The binder, a nanobody, covered a surface of the DUF469 domain-containing protein from Gammaproteobacteria that was made mostly of strands, one with a run of three glycines, together with the loop at the target's C-terminal end.

The target sequence: MSKPKSRRLQKKLYLGEFTEYGFMLSCSLGLESDQDFSKLLDQFISLIESRDLVMAGGGDKTQFEAFIWSAHRYGSATQEDIAVITAWFKALPSVDQLKVSELVDANYGVSF

The starting nanobody: EVQVVESGGGLVQPGGSLRLSCAASGFTSDESIFAIGWYRQAPGNQHERVAIIFRFGTTLYPDSVKGRFTISRDNAKNTGYLQMNSLKSEDTAVYYCATGTMSDGGEVSGYWGQGTQVTVSS

Here is the predicted structure of the unmutated complex.
């Protein structure tokens, strides 16, 4: 039988109660210009920061994807974060085919 | 059926370089690959992510490999690559490629290769 990791080691490795959760989103965009995409991205980053979240991702005027997680060490994105961000994208006329994932482990990816 | 196959592992001296390749195929039309990642596991340890690349080229690395490892992908071939430079003995591990996919309904799936051994030893 393998020995369970100590709480101190779990904390160092972001495991167990120290797991950080995030989520993915992707969509199609119908934007006319790169400047329009830059403006959308700036607005989205402002929303993300207002909820104490961070993101990694990108896109162009035809598509966008991002992985979003908490700005706080040992924090997680929440179902409310998913709901707010989903609603924000759904309110944009340029967005189509929006896909938003379940919460997943932000440190070990979609597979752990 | 989804297949993920790694190659390029081997034995190398400290300070040396290796390039790993990851070929992925067999995804359904409902699945899109949003990320390709490289993970490693040394005996007795959990998997740790050493690189991830998103479809549009954004990359993330932990501090332990930043500046030494570079992930890239060729979207036309569904292939990912991990260039490992300035290798250290602590980089010795089995390296796994994993693909992250999302379905139209938002279900996230991960598909793993069987691993390729990297050994850094003088």
């Amino acid at each position: 039988m393998s020995k369970p990791k100590s709480r101190r080691l779990q904390k160092k490795l972001y495991l167990g109660e120290f797991t950080e959760y995030g989520f993915m989103l992707s969509c199609s965009l119908g934007l006319e210009s790169d400047q329009d995409f830059s403006k959308l991205l700036d607005q989205f980053i402002s929303l993300i920061e207002s909820r104490d979240l961070v993101m990694a991702g990108g896109g162009d005027k035809t598509q966008f994807e991002a992985f979003i997680w908490s700005a706080h060490r040992y924090g997680s994105a929440t179902q409310e974060d998913i709901a707010v961000i989903t609603a924000w994208f759904k309110a944009l006329p340029s967005v189509d085919q929006l896909k938003v994932s379940e919460l997943v482990d932000a440190n070990y990816g979609v597979s752990f | 059926e989804v297949q993920v196959v790694e190659s390029g592992g081997g034995l190398v001296q400290p300070g040396g370089s290796l390039r790993l390749s990851c070929a992925a195929s067999g995804f359904t039309s409902d699945e899109s690959i949003f990320a390709i990642g490289w993970y490693r596991q040394a005996p007795g340890n959990q998997h740790e992510r050493v690189a991830i690349i998103f479809r549009f080229g954004t990359t993330l690395y932990p501090d332990s490999v930043k500046g030494r490892f570079t992930i890239s992908r060729d979207n036309a071939k569904n292939t990912g690559y991990l260039q490992m430079n300035s290798l250290k003995s602590e980089d010795t591990a089995v390296y796994y490629c994993a693909t992250g996919t999302m379905s139209d309904g938002g279900e996230v799936s991960g598909y793993w290769g069987q691993g390729t051994q990297v050994t850094v030893s003088s």

All structures and binding effects were computed, not measured, and may be mistaken. Numbering is sequential along each chain, with no antibody scheme applied. At the start, CDR2 lay over target A56 to G59, E65 and F67, CDR1 touched target M24, and CDR3 reached target L25, K99, S101 and V104. Framework residues met the C-terminal loop. This design was the first incumbent, the best so far, on which each trial was built and against which it was judged.

Trial 1 made F54->I in CDR2, where the phenylalanine rested on target A56 and F67. The variant was expected to be a weaker binder than the incumbent. It could not be placed reliably on the target, but a smaller, branched side chain probably could not match the ring's contact with target F67.

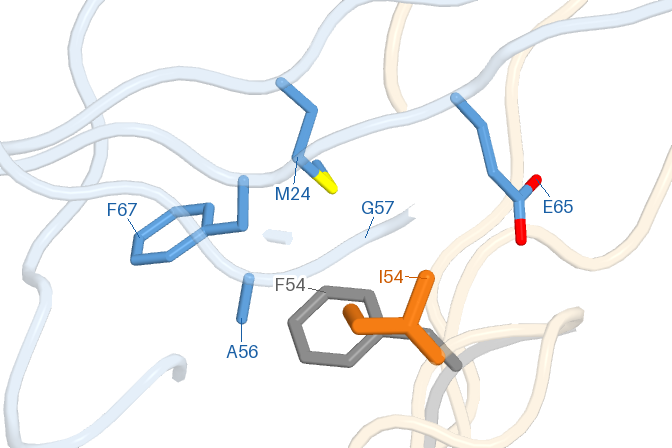
F54->I beside target A56 and F67, with the old side chain gray, the new one orange and target residues blue. Dashes in these pictures mark polar contacts in a single prediction; the text follows the consensus of the predictions, so the two can differ.

In trial 2, T58->V replaced a CDR2 threonine that touched target A56 and hydrogen-bonded to the backbone of target G57. Predicted binding was about the same, and the incumbent stayed. Valine kept the contact with target A56 without the bond, suggesting that threonine's hydroxyl brought little net benefit.

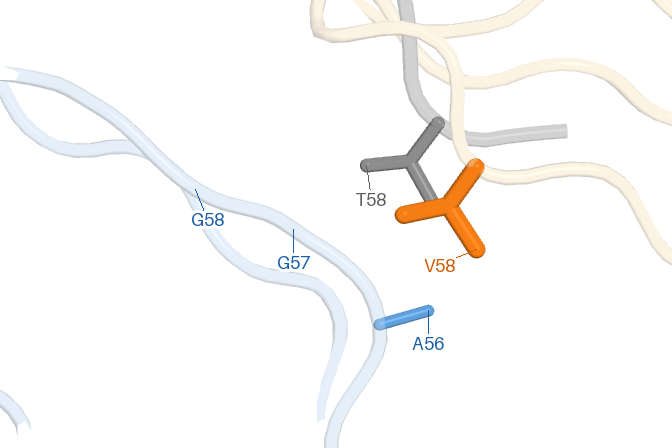
T58->V with target A56, G57 and G58.

Trial 3 combined M102->L + V108->I + G110->K in CDR3. The methionine lay against target L25, K99 and S101, the valine met target S101 and V104, and the glycine grazed target V110 and S111. A weaker binder was expected. No dependable pose emerged, and the loss could not be assigned to any one edit.

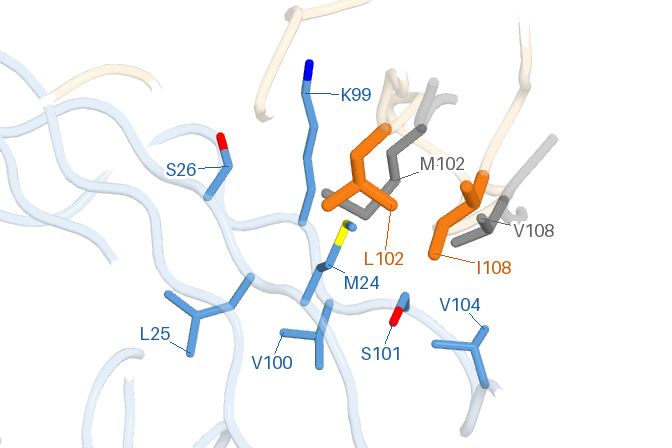
M102->L and V108->I among target M24, L25, K99, S101 and V104.

Trial 4, F56->R, changed the CDR2 ring lying over target G58, G59, Q63 and E65. This variant was expected to be a weaker binder, and its placement was uncertain. Glycines leave the backbone exposed, and a flat ring probably covered it better than a flexible, charged chain, even with a glutamate nearby.

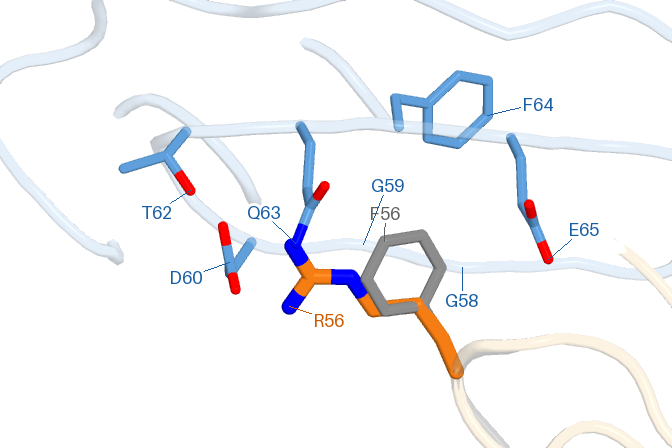
F56->R, laid onto the earlier design's pose, near target G58, G59, Q63 and E65.

Trial 5 made D104->Y in CDR3, where the aspartate formed a salt bridge with target K99. The prediction was for a weaker binder. The tyrosine's contacts could not be established, although losing the charge pair was a plausible cause.

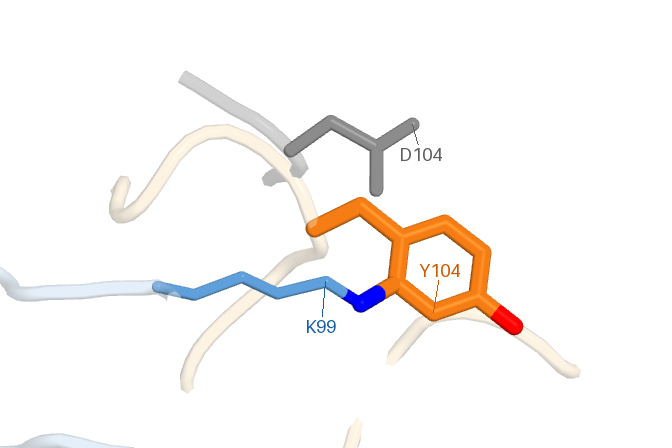
D104->Y next to target K99.

Trial 6 joined T58->Q + M102->W + V108->I. The threonine had contacted target A56 and the G57 backbone, the methionine target L25, K99 and S101, and the valine target S101 and V104. The result was expected to be a stronger binder, and all three edits passed into the incumbent.

Binder Q58 kept the backbone bond and now leaned on target G57 as well as A56. Binder W102 added target M24 and V100 to the methionine's partners, while binder I108 touched only target S101. Elsewhere, binder Q46 lost its packing with target L15, as did binder D104 with target K99. The broad indole may have helped by spanning more surface, but no edit could be credited alone.

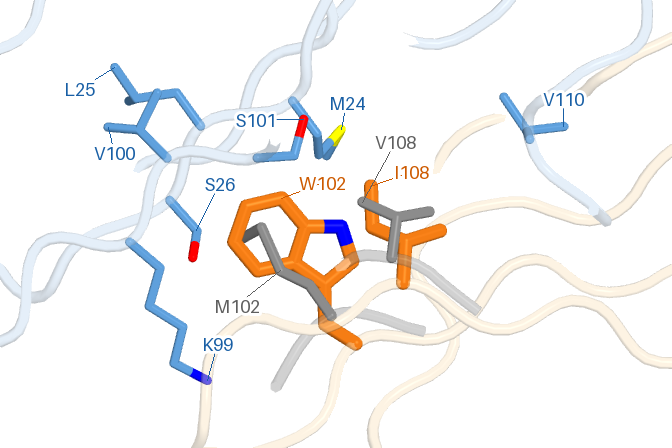
M102->W and V108->I with target M24, L25, K99, V100 and S101.

Trial 7 applied W102->Y to the tryptophan spanning target M24, L25 and K99 to S101. It was expected to give a much weaker binder. With no trustworthy pose, the inference was only that aromatic character was not enough, and that the indole's size or shape mattered.

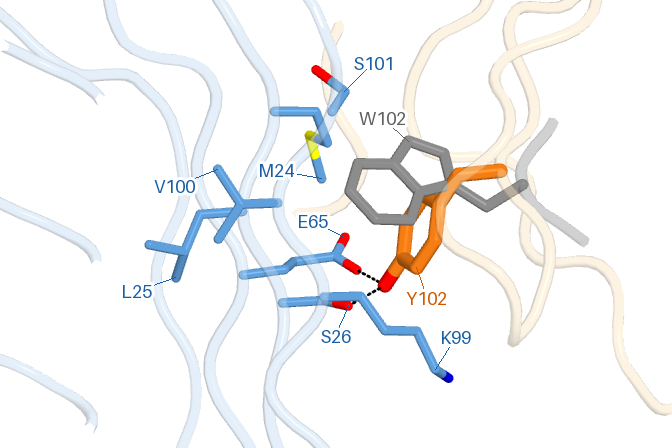
W102->Y amid target M24 to S26 and K99 to S101.

In trial 8, A98->L altered an alanine at the base of CDR3 that sat against target F112. The variant was predicted to be a weaker binder. Its position on the target was unresolved, but there may have been too little room for leucine.

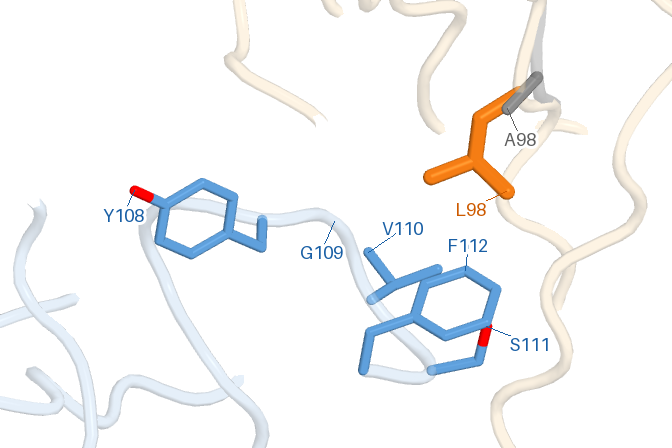
A98->L beside target Y108 to F112.

Trial 9 made F56->Y, at the ring covering target G58, G59, Q63 and E65. This design was expected to be a stronger binder and became the incumbent. The tyrosine covered target G57, G58, G59 and E65, giving up Q63, and framework R49 gained a hydrogen bond to target N107. Fuller coverage of the glycines may have helped, since no hydrogen bond appeared for the new hydroxyl.

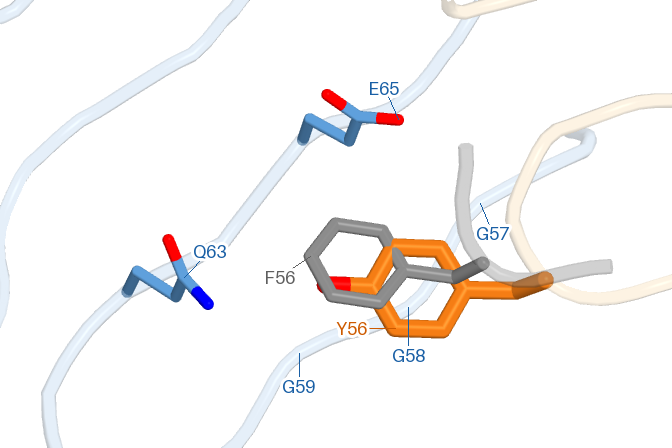
F56->Y with target G57 to G59, Q63 and E65.

Trial 10, G110->D, added a side chain where CDR3 only brushed target V110 and F112. A weaker binder was the expectation. Yet the aspartate touched target S111 and F112 and hydrogen-bonded to their backbone, and binder F34 also reached target S111. The contacts did not explain the result. Partly burying a charge, or losing glycine's backbone freedom, might have outweighed them.

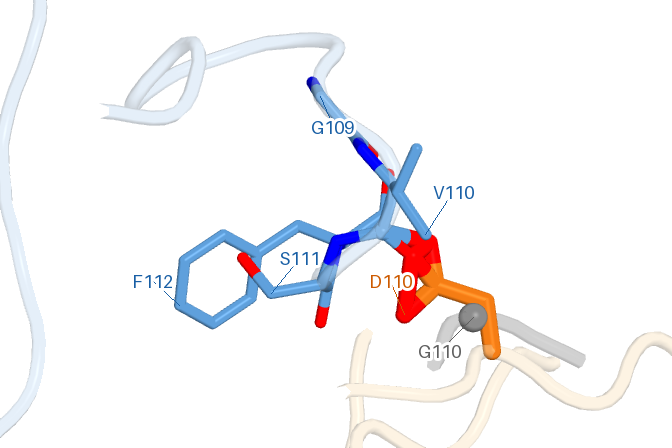
G110->D near target V110, S111 and F112.

Trial 11 combined Y56->P + T99->S + G100->S. The tyrosine lay on the target's glycine run and E65, while the two CDR3 residues skimmed target F112. The variant was expected to be a far weaker binder and had no reliable placement. Proline removed the aromatic face and could have distorted CDR2, though the serines may also have contributed.

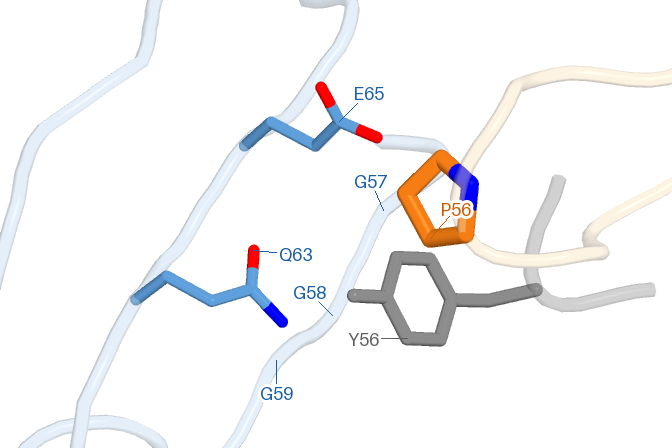
Y56->P by target G57 to G59 and E65.

Trial 12 made W102->E, with the tryptophan in this incumbent touching target M24, L25, S26 and K99. A much weaker binder was predicted. The new contacts were uncertain, but any pairing with target K99 apparently could not replace the large, mostly nonpolar ring system.

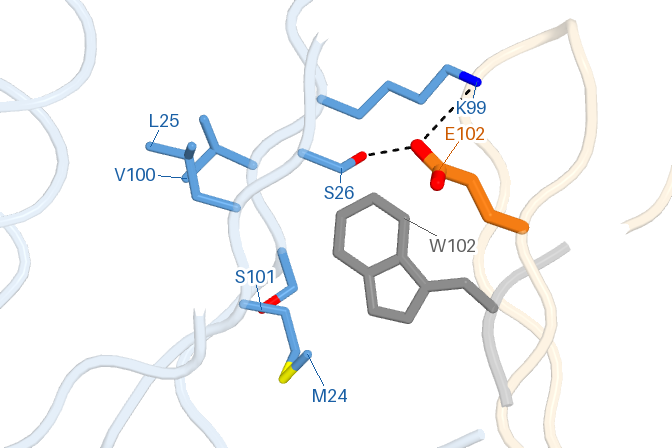
W102->E among target M24, L25, S26 and K99.

Trial 13 brought together Y56->M + D104->R + Y111->F. Binder Y56 covered the target's glycines and E65, D104 had only slight contact with target K99, and Y111 had no consistent partner. The combination was expected to be a much weaker binder, and it yielded no convincing pose. Loss of the CDR2 ring and a positive charge near target K99 were both possible causes, which this trial could not separate.

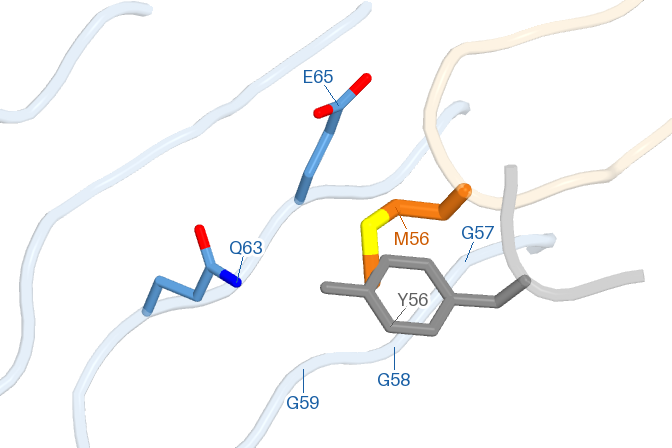
Y56->M with target G57 to G59, Q63 and E65.

In trial 14, S32->Y replaced a CDR1 serine that made no lasting contact with the target. The variant was expected to be a stronger binder and took over as the incumbent. The tyrosine lay against target E65 and hydrogen-bonded to it, while binder R55 lost its packing there. Binder F34 gained contact with target F67, and binder W102 gained a hydrogen bond to target S26. The longer side chain probably bridged a gap that serine could not, and may have helped the other loops settle.

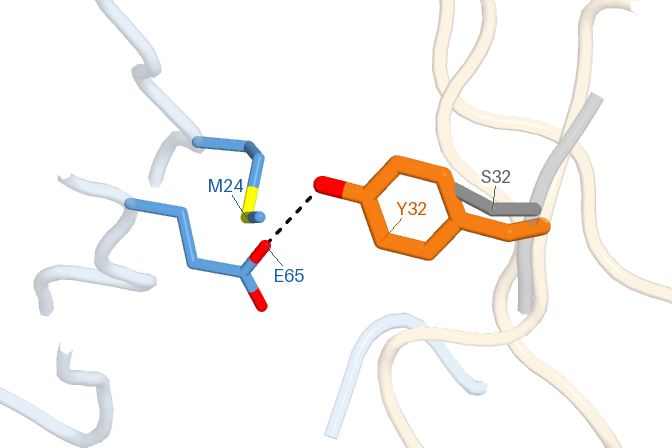
S32->Y with target M24 and E65.

Trial 15, Y56->F, took the hydroxyl off the ring covering target G57 to G59 and E65. The result was expected to be a far weaker binder. Phenylalanine kept those partners except target G59. Binder Q58 also lost its packing with target G57, and binder W102 lost its bond to target S26 and its contact with V100. In agreement with trial 9, the hydroxyl seemed to matter, perhaps through how it seated the ring and the surrounding interface.

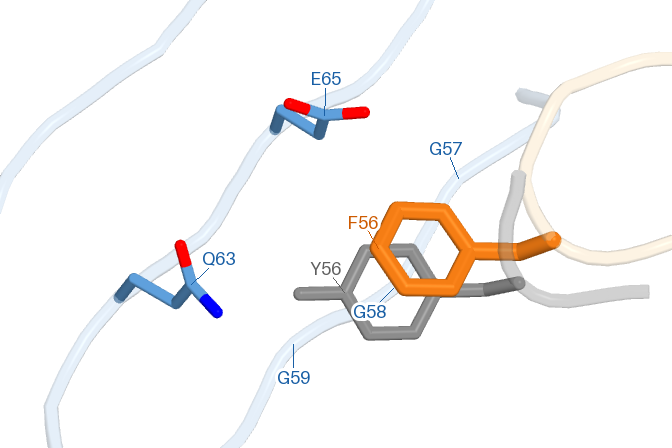
Y56->F beside target G57 to G59 and E65.

Trial 16 made G106->A at a CDR3 glycine in light contact with target K99, V100 and S101. It was expected to be a much weaker binder. No secure pose was found, but the methyl group may have crowded the target or disfavored a turn that needed glycine.

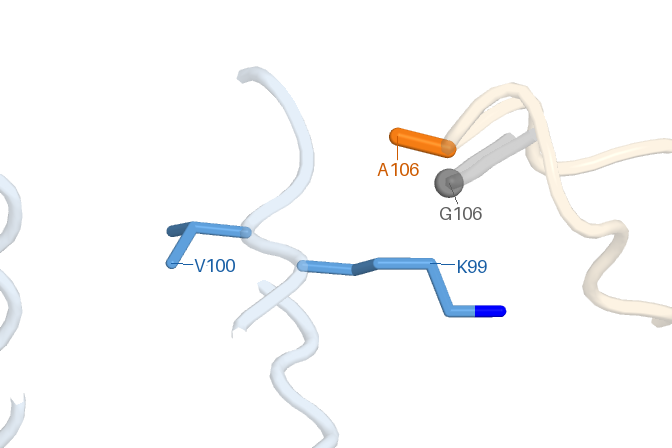
G106->A next to target K99 and V100.

The best design overall was the incumbent from trial 14, carrying S32->Y + F56->Y + T58->Q + M102->W + V108->I. It was expected to be a far stronger binder than the start, and its interface was modelled with confidence.

Its sequence: EVQVVESGGGLVQPGGSLRLSCAASGFTSDEYIFAIGWYRQAPGNQHERVAIIFRYGQTLYPDSVKGRFTISRDNAKNTGYLQMNSLKSEDTAVYYCATGTWSDGGEISGYWGQGTQVTVSS

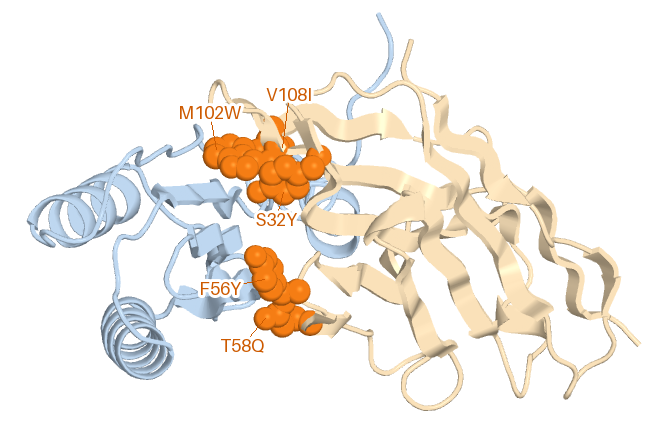
The final complex, with the target pale blue, the binder pale orange and side chains that differ from the start as orange spheres.

The predictions favored aromatic side chains spread across the target's strands. On the binder, that meant tyrosine at 56 over the glycine run, tyrosine at 32 bonded to target E65, phenylalanine at 54 against target A56 and F67, and tryptophan at 102 across target M24 to S26 and K99 to S101. Around them, the final model had salt bridges from binder D104 to target K99 and from binder R55 to target E65, plus framework hydrogen bonds to target A106 to Y108. Aspartate at 104 looked worth keeping, whereas binder R55 and the framework went untested. Binder position 58 appeared tolerant, and the separate value of binder Q58 and I108 remained unknown.

The predictions argued against trading the rings at binder 54, 56 or 102 for smaller or charged side chains, even when an opposite charge lay nearby on the target. They also favored keeping binder A98, G106 and G110 small, since enlarging each weakened predicted binding, even where it added hydrogen bonds.